# A nanobody against Roseibium acylphosphatase

The starting design was a 114-residue nanobody set against an acylphosphatase from Roseibium, using its framework as well as all three CDRs. All structures and binding outcomes described here were computed, and none was measured.

Target sequence: MAEERAVHIMVMGRVQGVGYRKWLAKRASSLGLSGWARNLSDGAVEAVLSGPSATVKALLIAAREGPPNALVQEVKVIDEVPLVYGSFEVRETV

Starting nanobody, numbered sequentially rather than by an antibody scheme: DVQLQESGGGLVQAGGSLRLSCAASGSISSFDNMGWWRQAPGKEREFVARITKDGSIVLADSVKGRFTISIDSAENTLALQMNRLKPEDTAVYYCFAADWDGYWGQGTQVTVSS

A model of the two together, with the target as the first chain:
């Protein structure tokens, strides 16, 4: 079993204005994961998910569904990044 | 449905120790990871410690060298030994466990007086 990982992801589709960042933060927090999520000006949601590898995988699977009003077309893992700890944050749009 | 119940919190002088326990209604060995988070007044809930199914342990930098996390499979409990407590350790401490879902206890108050 792989240990800890942090992944940098991009979520594409109809994912802004539907509560996606807050939904992702709530789910991540309930799973004991750290990281952050933010909206990008091009319409995507960018996030970092950090914690036990199996739990990060569970959130990645859930992220493909998103909240009820979202239409997620892709969850792309861009890169592995350094581990982050602490509460999961919703960050400002950039 | 998994129920988690913390115990062992209380009031302690700075420099003192407390041991928190977390009892689970289901088998503790079935989770991918278990751990402790805490929430101080006016702050976000923050990570304290976790132990994964393979025995790997991660501690927050603020508690390394002072806190120890362990599992007692025979008692079906998770423990957090907290030594050399500081006023900034004052918080509600939550037990958590995760598989595909996350489960949280009700929390136990730890108050460290100066």
């Amino acid at each position: 079993m792989a240990e800890e990982r942090a992944v940098h992801i991009m979520v594409m589709g109809r994912v802004q204005g539907v509560g996606y960042r807050k939904w992702l933060a709530k789910r991540a927090s309930s799973l004991g994961l750290s990281g952050w999520a933010r909206n990008l000006s091009d319409g995507a949601v960018e996030a970092v998910l950090s914690g036990p590898s199996a739990t990060v995988k569970a959130l990645l699977i859930a992220a493909r569904e998103g909240p009820p009003n979202a239409l997620v077309q892709e969850v792309k893992v861009i890169d592995e990044v350094p581990l982050v700890y602490g509460s999961f944050e919703v960050r400002e749009t950039v | 449905d998994v129920q988690l119940q913390e115990s062992g919190g209380g009031l302690v002088q700075a420099g003192g120790s407390l041991r928190l326990s977390c009892a689970a209604s289901g088998s503790i060995s079935s989770f991918d990871n278990m751990g402790w988070w805490r929430q101080a007044p006016g702050k976000e809930r923050e990570f304290v410690a976790r132990i994964t199914k393979d025995g790997s342990i991660v501690l927050a930098d603020s508690v390394k060298g002072r806190f120890t996390i362990s599992i007692d499979s025979a008692e079906n409990t998770l423990a957090l030994q907290m030594n050399r407590l500081k006023p900034e350790d004052t918080a509600v401490y939550y037990c958590f466990a995760a598989d595909w879902d996350g489960y949280w206890g009700q929390g136990t108050q730890v108050t460290v007086s100066s």

In CDR1, Asp32 rested on target Ala54, while Asn33 touched target Pro52 and hydrogen-bonded to target Thr55. In CDR2, Arg50 formed a salt bridge with target Glu4 and joined Thr52 against the proline, and Val58 lay on target Glu4 and Tyr85. In CDR3, Phe96 covered target Gly32, and Trp100 met target Ala58 and Ile61. Framework residues Trp37, Phe47 and Trp104 extended the interface over target Ser30, Gly32, Tyr85 and Gly86.

Each variant was compared with the parent sequence, meaning the best design up to that point. All replacements were in the nanobody.

## Around the target's Ala54–Ile61 helix

D32H was predicted to bind far worse than the starting design. Asp32 had sat against target Ala54 in this helix, and the histidine variant had no reliable pose. A ring may be too bulky there, or the negative charge may matter.

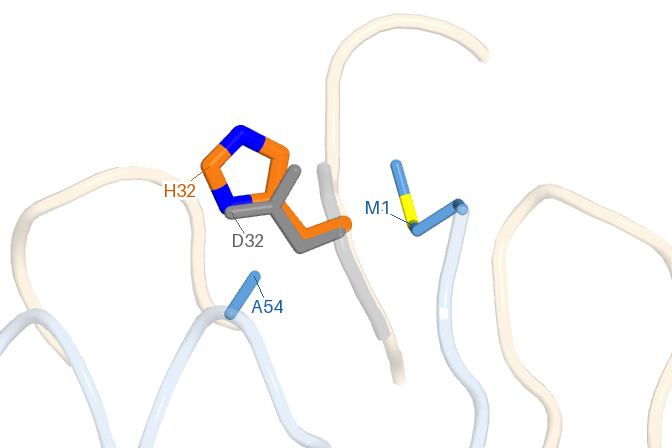
D32H, overlaid on the parent's pose near target Met1 and Ala54, with the old side chain gray, the new one orange and target residues blue. Only one of the repeated predictions is pictured each time, with dashes for its possible hydrogen bonds; only those that persist from model to model count as bonds in the text.

V58A/W100Y brought a large predicted loss. Both replacements shrank hydrophobic side chains, one facing target Glu4 and Tyr85, the other target Ala58 and Ile61. No dependable complex emerged, and either could have been responsible.

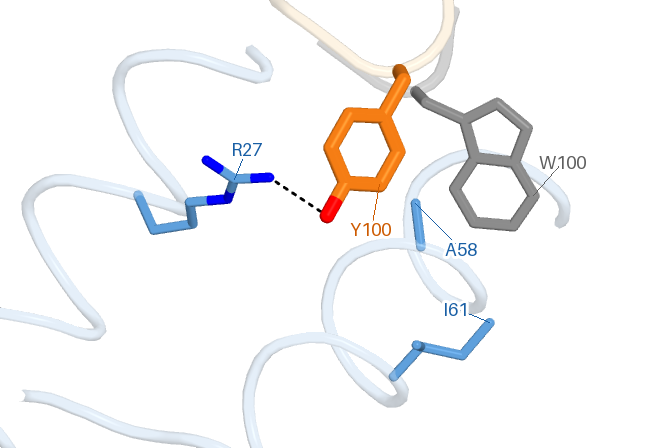
W100Y with target Arg27, Ala58 and Ile61.

With D54W/W100I, predicted affinity fell steeply. The nanobody's Asp54 had no stable contact to lose, whereas isoleucine at 100 offered the helix much less surface than tryptophan. That made position 100 the likelier cause, though the pose was too uncertain to tell.

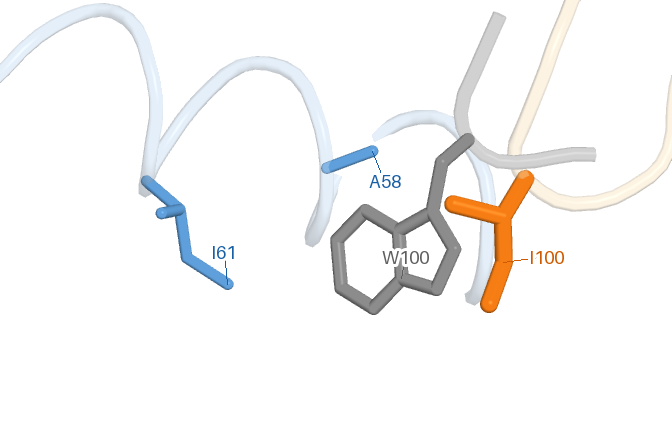
W100I with target Ala58 and Ile61.

D32V/K53W came out far behind in the prediction. It exchanged the aspartate on target Ala54 for a branched hydrophobe and added a large ring at CDR2 position 53, which had made no consistent contact. Without a trustworthy pose, their effects could not be separated.

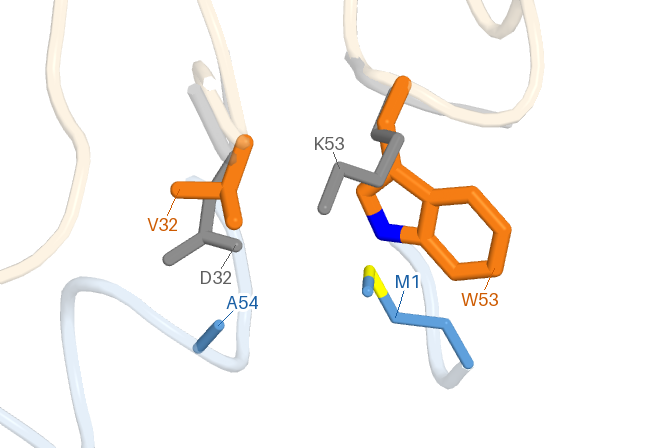
D32V/K53W, overlaid on the parent's pose near target Met1 and Ala54.

## Target Glu4, Pro52 and the neighboring patches

The modelled interface deteriorated sharply with N33S/R50Y, leaving no settled pose. Tyrosine could not reproduce the arginine's salt bridge to target Glu4, and serine had less reach than the asparagine that met target Pro52 and Thr55.

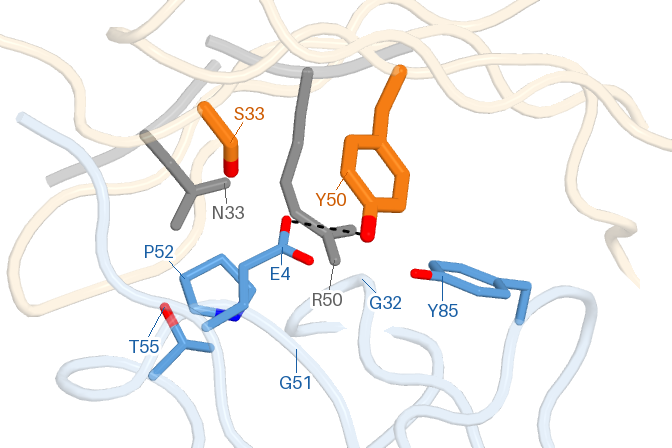
N33S/R50Y with target Glu4, Gly32, Gly51, Pro52, Thr55 and Tyr85.

T52Y/D101E was predicted to bind better and became the parent sequence. Where threonine had touched only target Pro52, tyrosine also reached Ala2 and Glu4, hydrogen-bonding to the latter. Elsewhere, the nanobody's Asp54 gained a hydrogen bond to the target's Ala2 backbone, and its Asn33 lost the one to Thr55. Position 101 in CDR3 only grazed target Leu31 before and after, so the ring's wider coverage was the more plausible cause, although it was not tested alone.

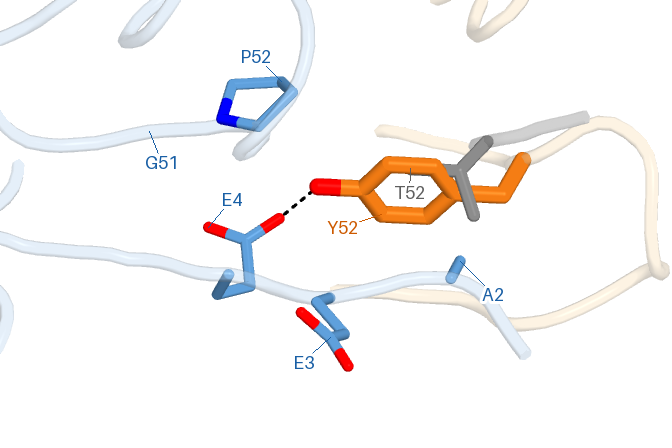
T52Y with target Ala2, Glu3, Glu4, Gly51 and Pro52.

Predicted affinity dropped heavily for N33T/F96Q. Threonine kept the contact with target Pro52. Glutamine hydrogen-bonded to the backbone of target Leu31 but gave up the phenylalanine's packing against Leu31 and Gly32. A flat ring suits the exposed backbone of a glycine, and the hydrogen bond may have been poor compensation, though Thr33 could also have contributed.

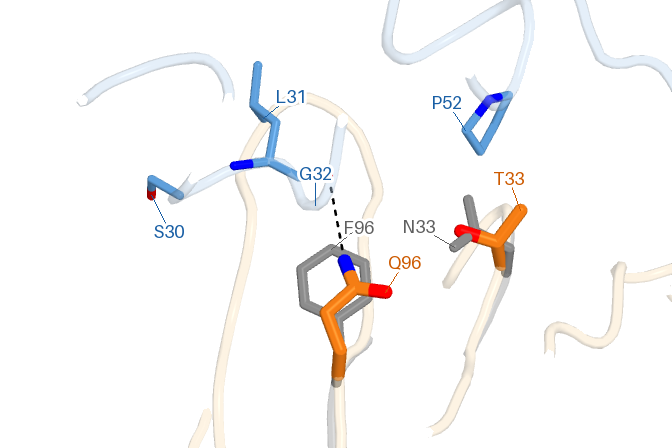
N33T/F96Q with target Ser30, Leu31, Gly32 and Pro52.

R50I/W100F was another large predicted loss, with no credible pose. It removed the charge paired with target Glu4 and shrank the ring that, in this parent, spanned target Lys57, Ala58 and Ile61.

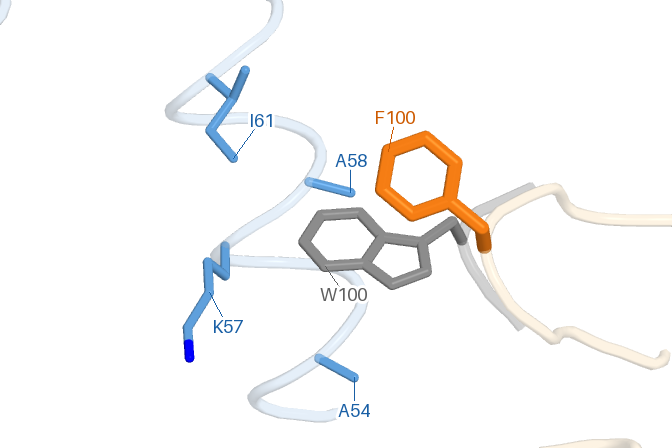
W100F, overlaid on the parent's pose near target Ala54, Lys57, Ala58 and Ile61.

V58L was predicted to bind worse. Leucine lay against target Glu4 just as valine had, and the nanobody's Asp54 even gained a hydrogen bond to the target's Met1 backbone. These contacts did not explain the loss.

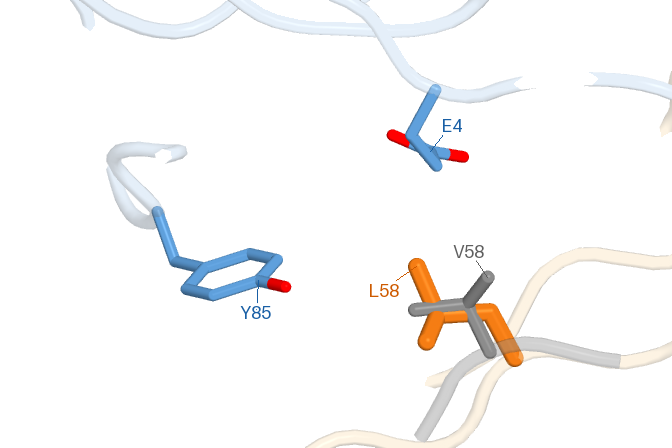
V58L with target Glu4 and Tyr85.

Y52M/G102Y fell far behind in the prediction and could not be placed with confidence. Flexible methionine replaced the ring lying on target Ala2, Glu4 and Pro52. Tyrosine meanwhile added bulk in CDR3, where glycine had just brushed target Ser30 and Leu31 and there may have been little room.

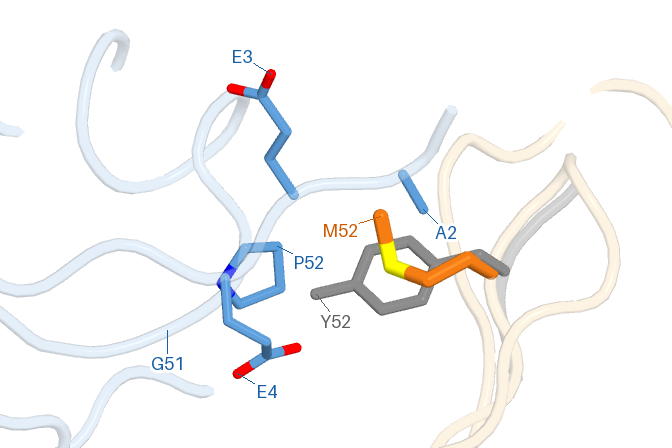
Y52M, overlaid on the parent's pose near target Ala2, Glu3, Glu4, Gly51 and Pro52.

F31L left predicted affinity essentially unchanged and was not adopted. Neither side chain at this CDR1 position made lasting contact with the target.

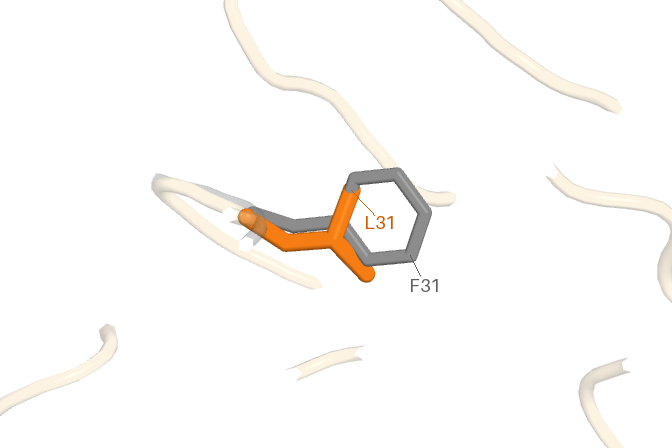
F31L, with no target residue close enough to be drawn.

For Y52V/G102F, the modelled interface deteriorated severely and the pose became unreliable. Valine lacked the tyrosine's reach and its hydrogen bond to target Glu4. However, similarly sized threonine had supported a pose at the start, which cast some suspicion on the new ring at 102.

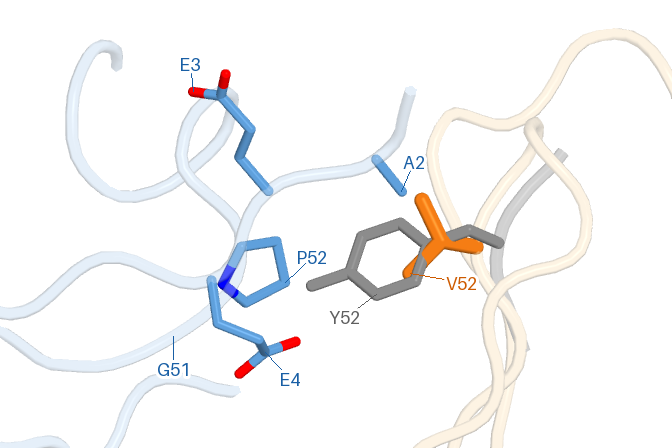
Y52V, overlaid on the parent's pose near target Ala2, Glu3, Glu4, Gly51 and Pro52.

D32Y/R50W was predicted to bind much worse, again without a clear pose. Aromatic rings replaced both the aspartate on target Ala54 and the arginine paired with target Glu4, so crowding and lost charge were both possible causes.

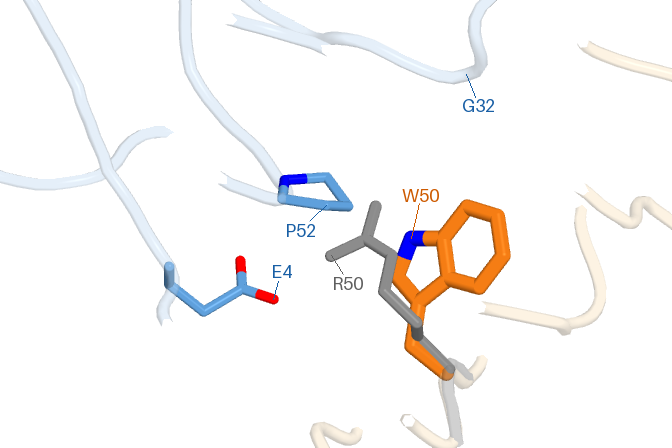
R50W, overlaid on the parent's pose near target Glu4, Gly32 and Pro52.

## The target's N-terminal segment and the residues beside it

Predicted affinity fell with S56R. The CDR2 serine had skimmed target Ala2, and arginine only skimmed Ala2 and Glu3. The added positive charge formed no salt bridge with that glutamate, and the contacts gave no clear reason for the decline.

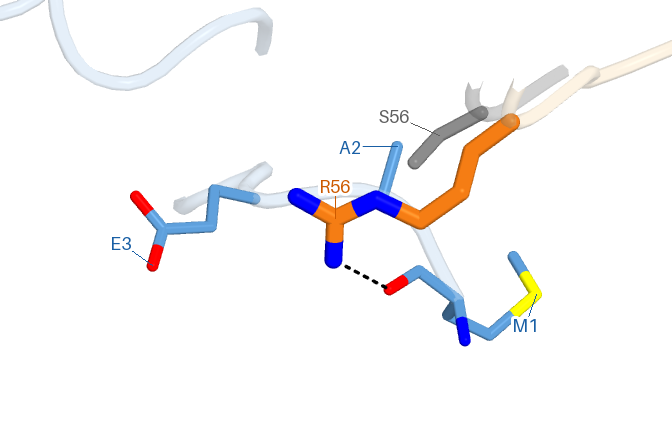
S56R with target Met1, Ala2 and Glu3.

R50G produced a large predicted loss on its own. Removing the side chain took away both the salt bridge to target Glu4 and the packing on Pro52, and no convincing pose remained. This was the most direct evidence for the arginine's importance, although glycine could also have loosened the nanobody's backbone.

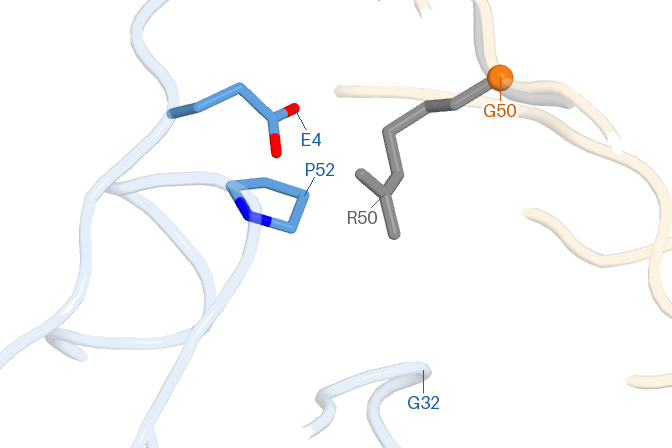
R50G, overlaid on the parent's pose near target Glu4, Gly32 and Pro52.

N33H came out ahead in the prediction and was carried forward. Histidine touched target Pro52, as asparagine had, with no new partner to account for the gain. Aromatic rings often sit well against proline, so a better fit at the same site was a reasonable inference.

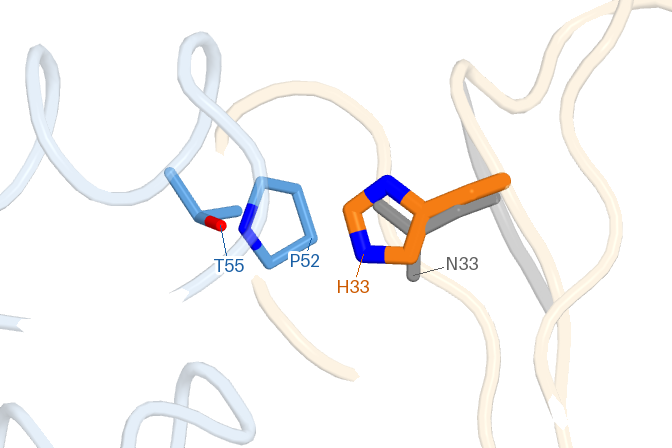
N33H with target Pro52 and Thr55.

R50Y/W100Y was predicted to bind far worse than this new parent. It sacrificed the salt bridge to target Glu4 and put a smaller, more polar ring against target Lys57, Ala58 and Ile61. As with every earlier replacement at either position, the pose was uncertain.

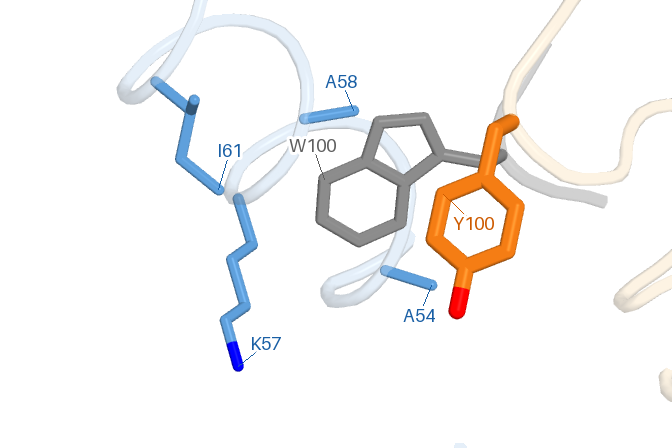
W100Y with target Ala54, Lys57, Ala58 and Ile61.

The modelled interface improved with F31L/Y52F, which became the parent sequence. Leu31 stayed clear of the target. Phenylalanine kept the packing on target Glu4 and Pro52, exchanged Ala2 for Glu3, and gave up the hydroxyl's hydrogen bond. Because F31L alone had been neutral in an earlier parent, Y52F probably supplied the gain, suggesting that the ring mattered more than the hydrogen bond.

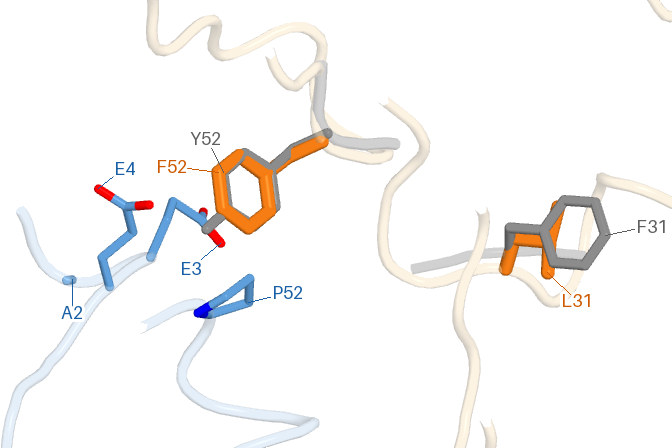
F31L/Y52F with target Ala2, Glu3, Glu4 and Pro52.

S56A made no appreciable difference to predicted binding and was not kept. Alanine settled against target Glu3, which serine had only grazed, but this small contact brought no evident benefit.

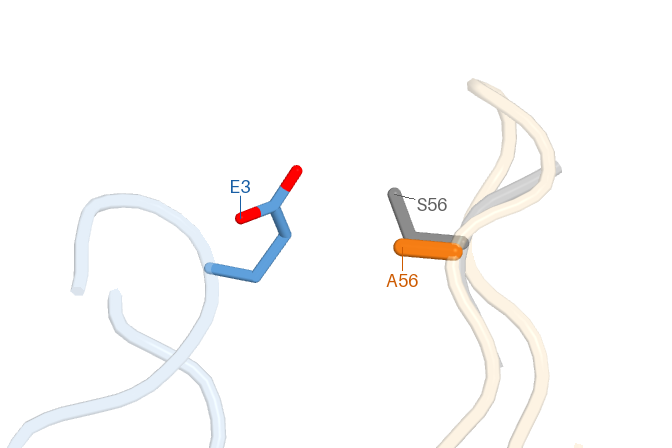
S56A with target Glu3.

## The interface as a whole

The best design carried F31L/N33H/T52F/D101E and was predicted to bind far better than the start, in a confidently modelled complex.

Final sequence: DVQLQESGGGLVQAGGSLRLSCAASGSISSLDHMGWWRQAPGKEREFVARIFKDGSIVLADSVKGRFTISIDSAENTLALQMNRLKPEDTAVYYCFAADWEGYWGQGTQVTVSS

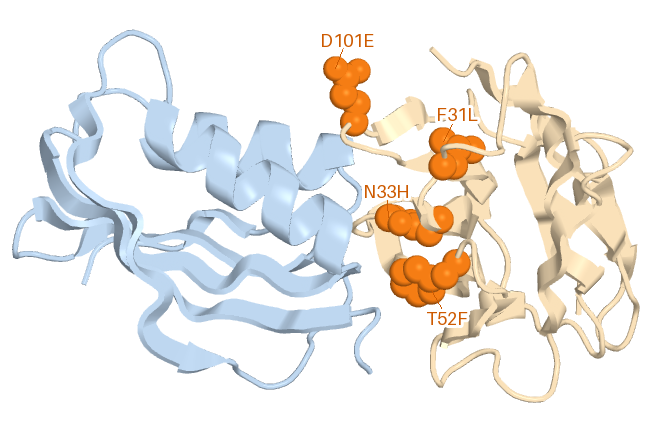
The whole final complex, with the target pale blue, the nanobody pale orange and side chains that differ from the start as orange spheres.

Its framework also engaged target Ser87, through Glu44 packing and an Arg45 backbone hydrogen bond. One possible liability was the nanobody's Asp54, which lay near the like-charged target Glu3.

For this target, the predictions favored a cluster around its Glu4 and Pro52: arginine at nanobody position 50 for the salt bridge, histidine at 33, and an aromatic ring at 52, preferably phenylalanine. They also favored keeping Asp32 against target Ala54, and valine over leucine at nanobody position 58.

Broad aromatic side chains covered the neighboring patches, with Trp100 on the target's Lys57–Ile61 stretch and Phe96 on its Leu31 and Gly32. The case for both rested on paired replacements, as did the case for keeping Gly102 small. Framework residues Trp37, Phe47 and Trp104 held contacts at both start and finish but were never varied.

The predictions argued against removing Arg50, enlarging Asp32 or placing arginine at 56. More tentatively, they discouraged shrinking Trp100 or trading a well-packed ring for a hydrogen bond.